Scientist: The target is a transglycosylase SLT domain-containing protein from Helicobacter, possibly just one domain of it, and the binder is a 63-residue minibinder.

The target sequence is: MQQYLSIFLFFLPLEIFANQISLDIANALKKASLQSGIDKKMLYTLAKIESEFNPHIIAFVSKEKFNIAKEAKKKIHIKNIPYKNKYIVQIRTDKENLKHIASQLIKQGFSVDMGLMQINSSNVSEKELNHIFELDYNLAKSTSILKFCIKQKNHSKNP

The starting binder is: MYFFFFLFKKLKENGISFDELYKEIVDANPSETVKIVIEFLKKHNLDNSDDFERFIPRLIRLQ

The two are predicted to dock like this:
């Protein structure tokens, strides 16, 4: 009995930290669902698949490994995942660094997926880069894109 | 986000409710979500090559 209590208490603090981050996201998902009419379970599933609930991430495909030597002191985490003859690059850092890095990558011609719902740069204007990593903005943008695509499917007479 | 449309299209075409997928992932560790989605697609024969290949890079990022 005492051993099980000790093990249970050890895991509780880790779960609490994860739940706190999820609480902010859970509230943003509820708000986005209410405002868009899209089922909250759909938005939850999409956020979980797209970013594992990480709002401060970008991803893009590169022929070469991506490195930022000077940016290492700014707690920028870069993951280069080999895939075929390319790399899937993930960059995780704070919102201000992400805005700068994403802007530079887009100017260089990369197709960049951004934030909680991994919104592609083809749907994001330069001005929107200032806001795209904010939970409510990212979700509002993603629900707008979702509703547009659902509307087009409903107006199609046959598949 | 384009993966999302692929997923919903395939579920609808095969008469599979979205709730079925949600039940498998809702309590899963976020790091396991992509694996569960891939296994779900394979179980229902929804992982055929042309459309699935375009979304593999996005799915691998969560490994």
């Amino acid at each position: 009995m005492q051993q099980y209590l000790s093990i249970f208490l050890f895991f509780l603090p880790l779960e609490i930290f994860a739940n706190q981050i999820s609480l902010d996201i859970a509230n943003a998902l509820k708000k986005a669902s209410l405002q868009s009419g899209i089922d909250k379970k759909m938005l939850y599933t999409l956020a979980k698949i797209e970013s594992e609930f990480n709002p401060h991430i970008i991803a893009f495909v590169s022929k070469e490994k991506f490195n930022i030597a000077k940016e290492a002191k700014k707690k920028i985490h870069i993951k280069n995942i080999p895939y075929k003859n390319k790399y899937i690059v993930q960059i995780r850092t704070d919102k201000e660094n992400l805005k700068h890095i994403a802007s530079q990558l887009i100017k260089q011609g990369f197709s960049v997926d951004m934030g909680l719902m991994q919104i592609n740069s083809s749907n994001v204007s330069e001005k929107e880069l200032n806001h795209i990593f904010e939970l409510d903005y990212n979700l509002a943008k993603s629900t707008s894109i979702l509703k547009f695509c659902i509307k087009q499917k409903n107006h199609s007479k046959n598949p | 986000m384009y993966f999302f449309f692929f997923l919903f299209k395939k579920l609808k075409e095969n008469g599979i409710s979205f709730d079925e997928l949600y039940k498998e992932i809702v309590d899963a560790n976020p790091s396991e979500t992509v694996k569960i989605v891939i296994e779900f697609l394979k179980k229902h024969n929804l992982d055929n090559s042309d459309d699935f290949e375009r979304f593999i890079p996005r799915l691998i990022r969560l490994q």

What does the site look like?

Colleague: All the structures and binding effects we discuss are computed, not measured. The site includes a largely hydrophobic helical surface, formed by target M42, T45, L46, I49, I145 and L146 and bordered by K41, Y44, K48, E50 and E52. The binder's first three helices cover it, while helix 4 reaches target strands bearing Y83, I88 and Q90.

Scientist: Let's compare each candidate with the best design so far, the parent sequence. What does Y22→D do?

Colleague: It is predicted to diminish binding sharply. Binder Y22, in helix 2, rests against target K41 and Y44. Aspartate could in principle pair with the lysine, but it gives up the ring's broad packing surface, and the candidate has no reliable binding pose.

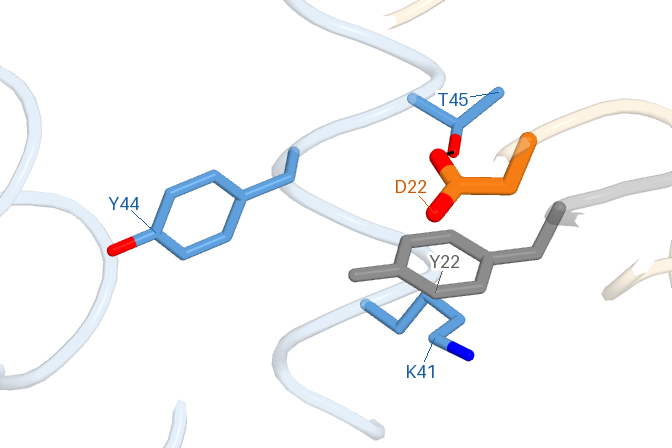
Y22→D beside target K41, Y44 and T45, with the old side chain gray, the new one orange and target residues blue. Each close-up shows one of several predicted models, with close polar atoms joined by dashes; only those that persist from model to model count as bonds in the text.

Scientist: And Y22→L?

Colleague: This also underperforms badly in silico, again without a dependable pose. Leucine is hydrophobic, so greasiness alone seems insufficient. I infer that target K41 and Y44 favor a flat aromatic ring.

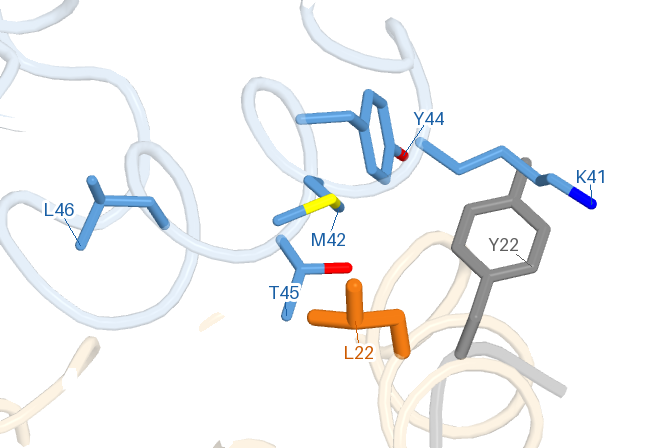
Y22→L laid onto the parent's pose, with target K41, M42, Y44, T45 and L46.

Scientist: What about D19→Y, in the same helix?

Colleague: It is predicted to diminish binding greatly. Binder D19 forms a salt bridge with target K41, despite lying near the like-charged target D39. Tyrosine removes the charge and adds bulk. Either could matter, but its placement is too uncertain to tell.

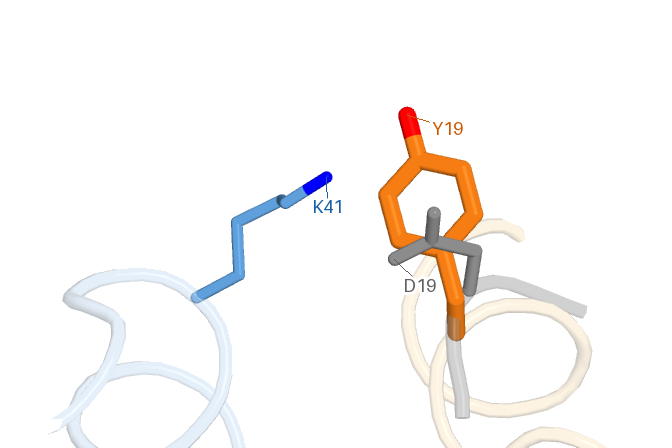
D19→Y superimposed on the parent's pose, next to target K41.

Scientist: How does F5→Y + V37→I + L62→Q fare?

Colleague: It underperforms in silico. In the parent, binder F5 lies against target I145, L146 and C149, while binder V37 and L62 both touch target I49. Two edits bring polar groups to mostly nonpolar contacts, which may be costly, though there is no trustworthy pose to check.

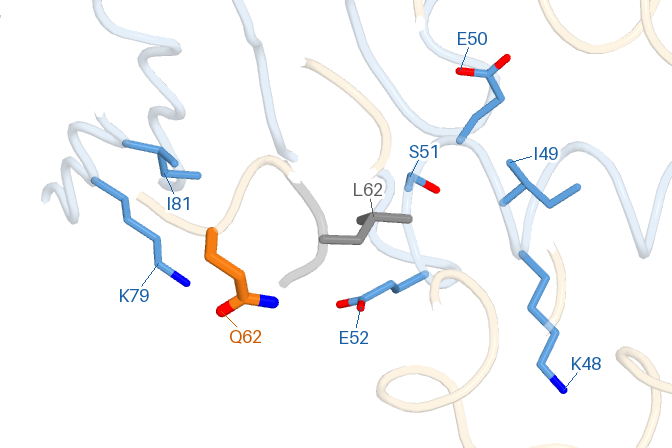
L62→Q laid onto the parent's pose, near target I49, S51 and E52.

Scientist: What happens with D19→Y + E53→Y + R58→A + I60→Y?

Colleague: The candidate underperforms by a wide margin in silico and cannot be placed with confidence. The first three edits remove the partners of target K41, K84 and D113 in salt bridges, and the fourth alters packing against target Y83 and I88. D19→Y is very damaging alone, so we learn little about the others.

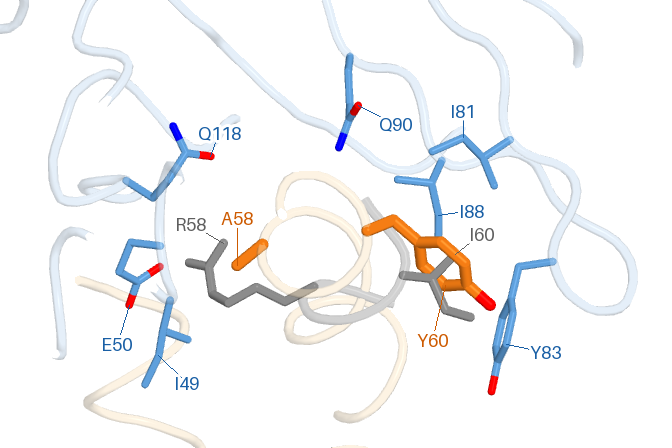
R58→A and I60→Y, with target E50, I81, Y83 and I88.

Scientist: And F3→M + A28→Y + V37→F?

Colleague: Together they are predicted to diminish binding. Binder F3 and V37 contact target I49, and the backbone of binder A28, in a loop, hydrogen-bonds to target K48. Two new rings might crowd this area, but without a reliable pose that is conjecture.

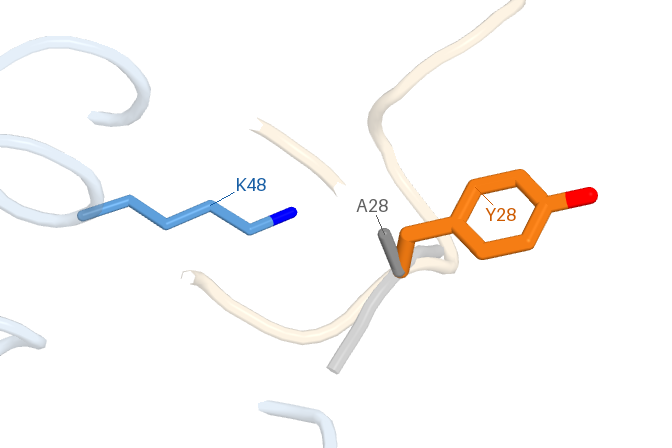
A28→Y beside target K48.

Scientist: What comes of F4→M + R58→L + R61→Q + L62→Y?

Colleague: It underperforms in silico, with its pose unresolved. Binder F4 normally sits against target M42, L46 and L146, and binder L62 against target I49, S51 and E52. Replacing both arginines also forfeits salt bridges to target D113 and E50. The effects cannot be separated.

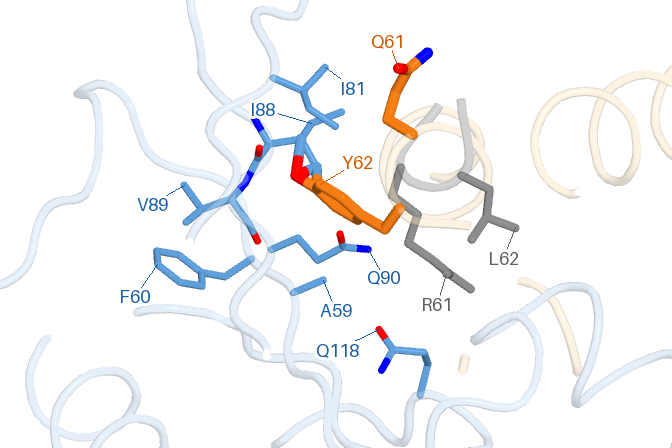
L62→Y and R61→Q among target A59, I81, I88, Q90 and Q118.

Scientist: How about M1→D + F8→Y + L21→M + Y22→F?

Colleague: That set is predicted to diminish binding severely, and no credible pose emerges. Binder M1 nestles among target L46, S142, I145 and L146, where burying a carboxylate would probably be expensive. The other edits are chemically milder, at positions facing target M42, T45 and Y44, but they may contribute.

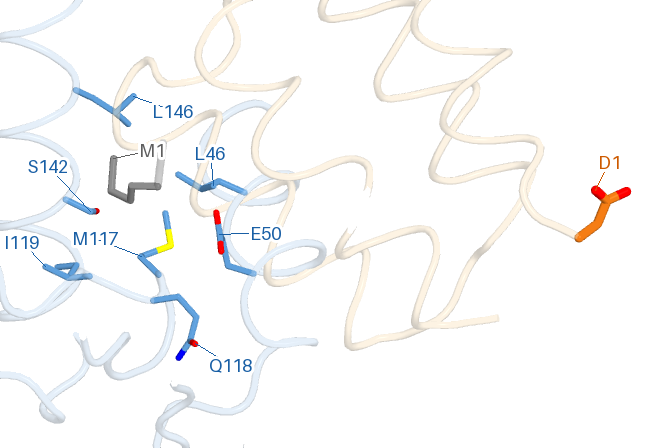
M1→D overlaid on the parent's pose, with target L46, E50, S142 and L146.

Scientist: What does S31→G do?

Colleague: It outperforms the parent sequence in silico and takes its place. Binder S31, in the loop before helix 3, only grazes target E52, and glycine makes no steady contact. However, binder T33 gains a hydrogen bond to target E52, while the backbones of binder I25 and V26 lose theirs to target K48. Glycine's flexibility may let the loop settle differently.

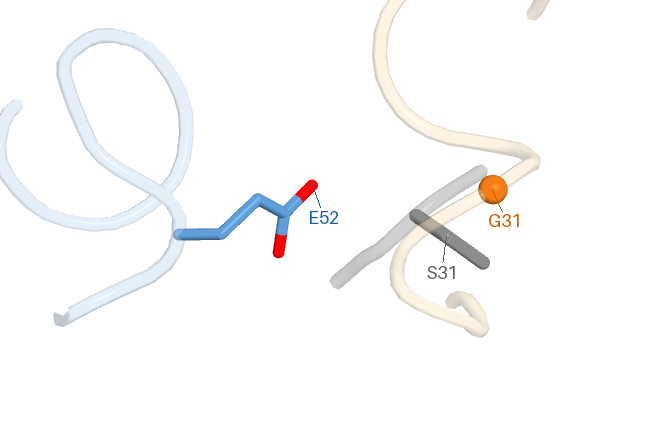
S31→G near target E52.

Scientist: From that parent, what about F5→Y + L59→K?

Colleague: The pair is predicted to diminish binding. Binder Y5 keeps contact with target C149 but loses I145, perhaps because a hydroxyl suits this nonpolar patch poorly. Binder residue 59 goes from brushing target I49 to brushing E50 and Q90, and neighboring binder I60 loses its packing on target Y83 and I88. Either edit could be responsible.

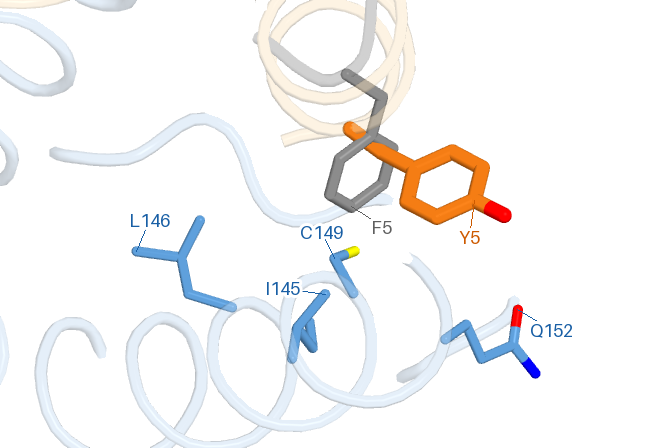
F5→Y with target I145, L146, C149 and Q152.

Scientist: And F18→S + Q63→F?

Colleague: This candidate underperforms in silico. Binder F18, in helix 2, covers target M42 and T45, whereas the small, polar serine holds no lasting contact. Binder residue 63 keeps its backbone hydrogen bond to target K79, so the missing ring at 18 is the likelier cause.

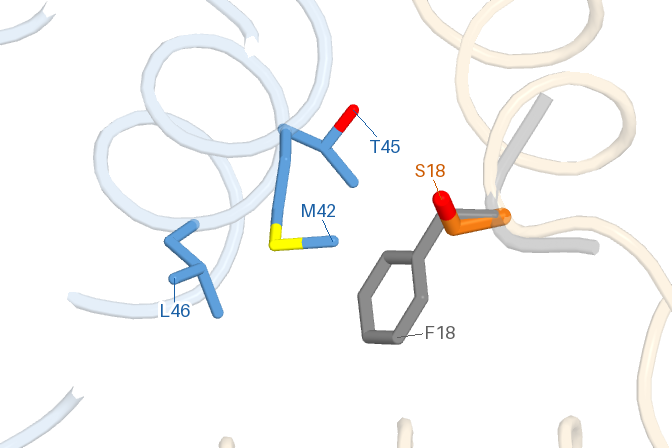
F18→S facing target M42, T45 and L46.

Scientist: What is the result of Y2→T + D19→S + R58→N?

Colleague: These edits are predicted to diminish binding. Binder residue 2 loses its hydrogen bond and packing with target N120, and binder residues 19 and 58 lose salt bridges to target K41 and D113. The smaller, neutral replacements apparently lack the reach or charge to compensate.

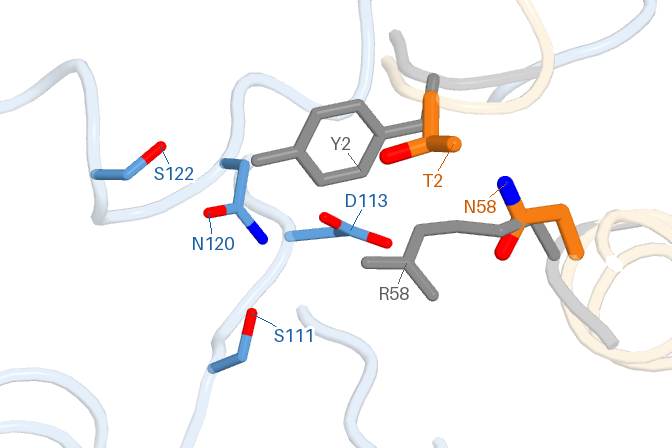
Y2→T and R58→N, with target S111, D113, N120 and S122.

Scientist: What about D19→E?

Colleague: Predicted binding is essentially unchanged, so the parent sequence stays. Glutamate retains the salt bridge to target K41, packs against that lysine and no longer sits close to target D39. Alongside the tyrosine and serine results, this suggests that the negative charge matters more than which acid supplies it.

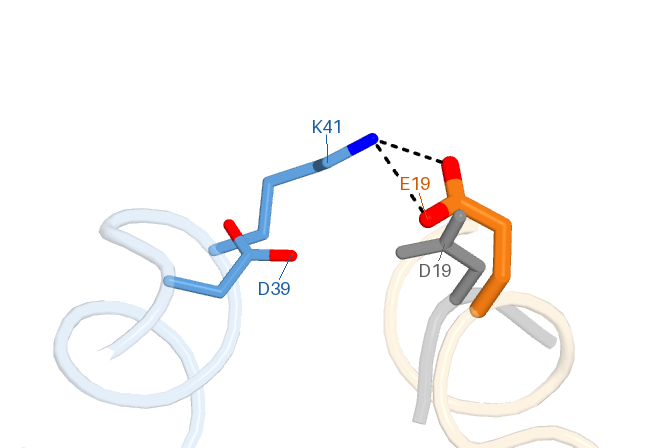
D19→E beside target D39 and K41.

Scientist: How does M1→L + L21→F compare?

Colleague: In silico, it underperforms. Binder L1 still touches target L46, I145 and L146, but lacks methionine's contacts with target M117 and S142. Binder F21 adds target I49 to its contact with T45, while binder I25 loses its hold on that threonine. A branched residue 1 may fit less well, or the new ring may displace its neighbor.

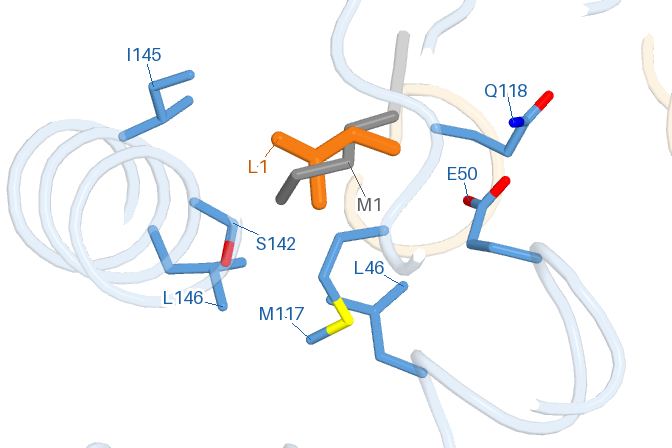
M1→L among target L46, M117, S142, I145 and L146.

Scientist: And F5→L + I60→L + R61→H?

Colleague: This combination is predicted to boost binding and becomes the parent sequence. In helix 4, H61 gives up arginine's salt bridge to target E50 and lies against target A59, I81, I88 and Q90, where a compact ring may fit well. Binder M1, Y2 and F3 gain hydrogen bonds to target M117, N123 and E50, respectively. Yet binder L5 keeps only target C149, and binder L60 lets go of target Y83 and I88, so the contacts explain the gain only partly.

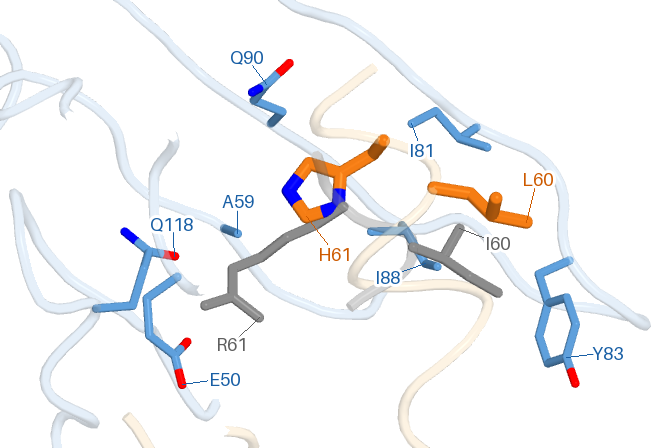
R61→H and I60→L, with target E50, A59, I81, Y83, I88 and Q90.

Scientist: What does L7→G + H61→E do?

Colleague: It underperforms heavily in silico. Binder E61 forms a salt bridge with target K79 and still touches I81, but loses target A59, I88 and Q90. The pose shifts, and binder M1 leaves target L46. Binder L7 only skims target I49, though glycine there could destabilize helix 1. The new charge pair evidently does not offset the losses.

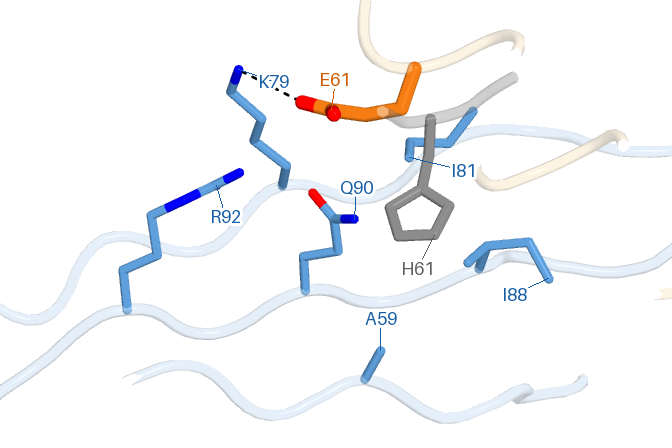
H61→E near target A59, K79, I81, I88 and Q90.

Scientist: What about Y22→F + I25→V + V26→S + R58→H?

Colleague: It is predicted to boost binding greatly, and all four edits enter the parent sequence. Binder F22 still rests on target K41 and Y44, consistent with the ring mattering more than the hydroxyl. Binder V25 keeps target T45 and K48, trades Y44 for I49, and makes a backbone hydrogen bond to K48. Binder S26 loses the backbone bond to target Y44.

In helix 4, H58 exchanges salt bridges with target E50 and D113 for packing on E50 and a hydrogen bond to the target I49 backbone. The backbones of binder G31 and T33 also gain bonds to target E52. Smaller side chains may allow closer seating, but no single edit can take the credit.

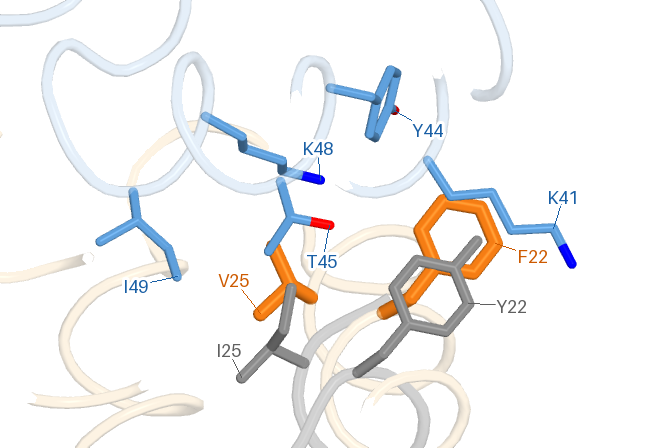
I25→V and Y22→F against target K41, Y44, T45, K48 and I49.

Scientist: And I56→L + Q63→L?

Colleague: The candidate outperforms the parent sequence in silico, so both edits are kept. At the binder's C-terminus, L63 retains the backbone bond to target K79 and adds hydrophobic contact with target I81, a plausible benefit. Binder L56 has less contact with target Y83 than isoleucine does, while binder H58 and H61 gain hydrogen bonds to target D113 and the E50 backbone, respectively.

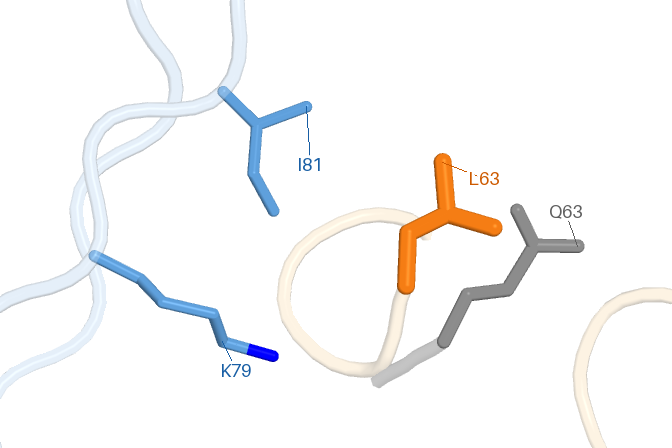
Q63→L beside target K79 and I81.

Scientist: Which design is best overall?

Colleague: That last candidate, which far outperforms the starting binder in silico and has a confidently predicted interface. It carries F5→L + Y22→F + I25→V + V26→S + S31→G + I56→L + R58→H + I60→L + R61→H + Q63→L.

Its sequence is: MYFFLFLFKKLKENGISFDELFKEVSDANPGETVKIVIEFLKKHNLDNSDDFERFLPHLLHLL

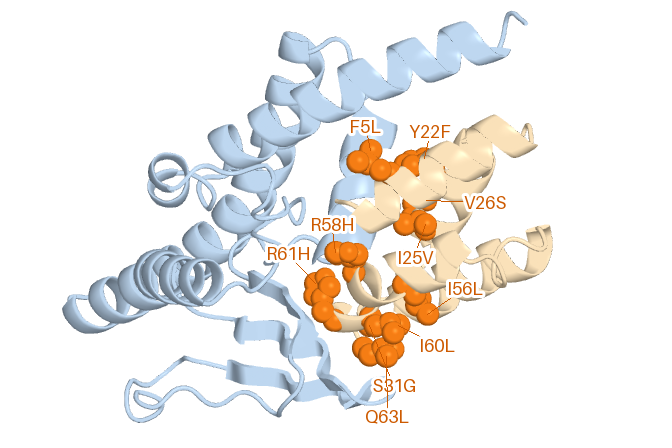
The whole final complex, with the target pale blue, the binder pale orange and side chains that differ from the start as orange spheres.

Scientist: So what does this target want from a binder?

Colleague: The predictions favor hydrophobic coverage of its helices. That means methionine at binder position 1, phenylalanines at 4, 8 and 18 around target M42, and aliphatic residues at 21, 25 and 37 over target T45 and I49. Single edits support an acid at binder 19 for target K41, an aromatic ring at binder 22, and glycine at binder 31 near target E52.

Evidence for the binder's C-terminal end comes from combined edits and is less specific. It favors histidines at 58 and 61, which hydrogen-bond to target D113, Q90 and Q118, and leucine at 63 against target I81. In the final model, binder P57 and L60 cover target Y83 and I88.

The predictions argue most directly against losing the ring at binder 22 or replacing the acid at 19 with tyrosine. More tentatively, they disfavor acids at binder 1 or 61, small polar residues at 2 or 18, tyrosine at 5, and glycine within helix 1.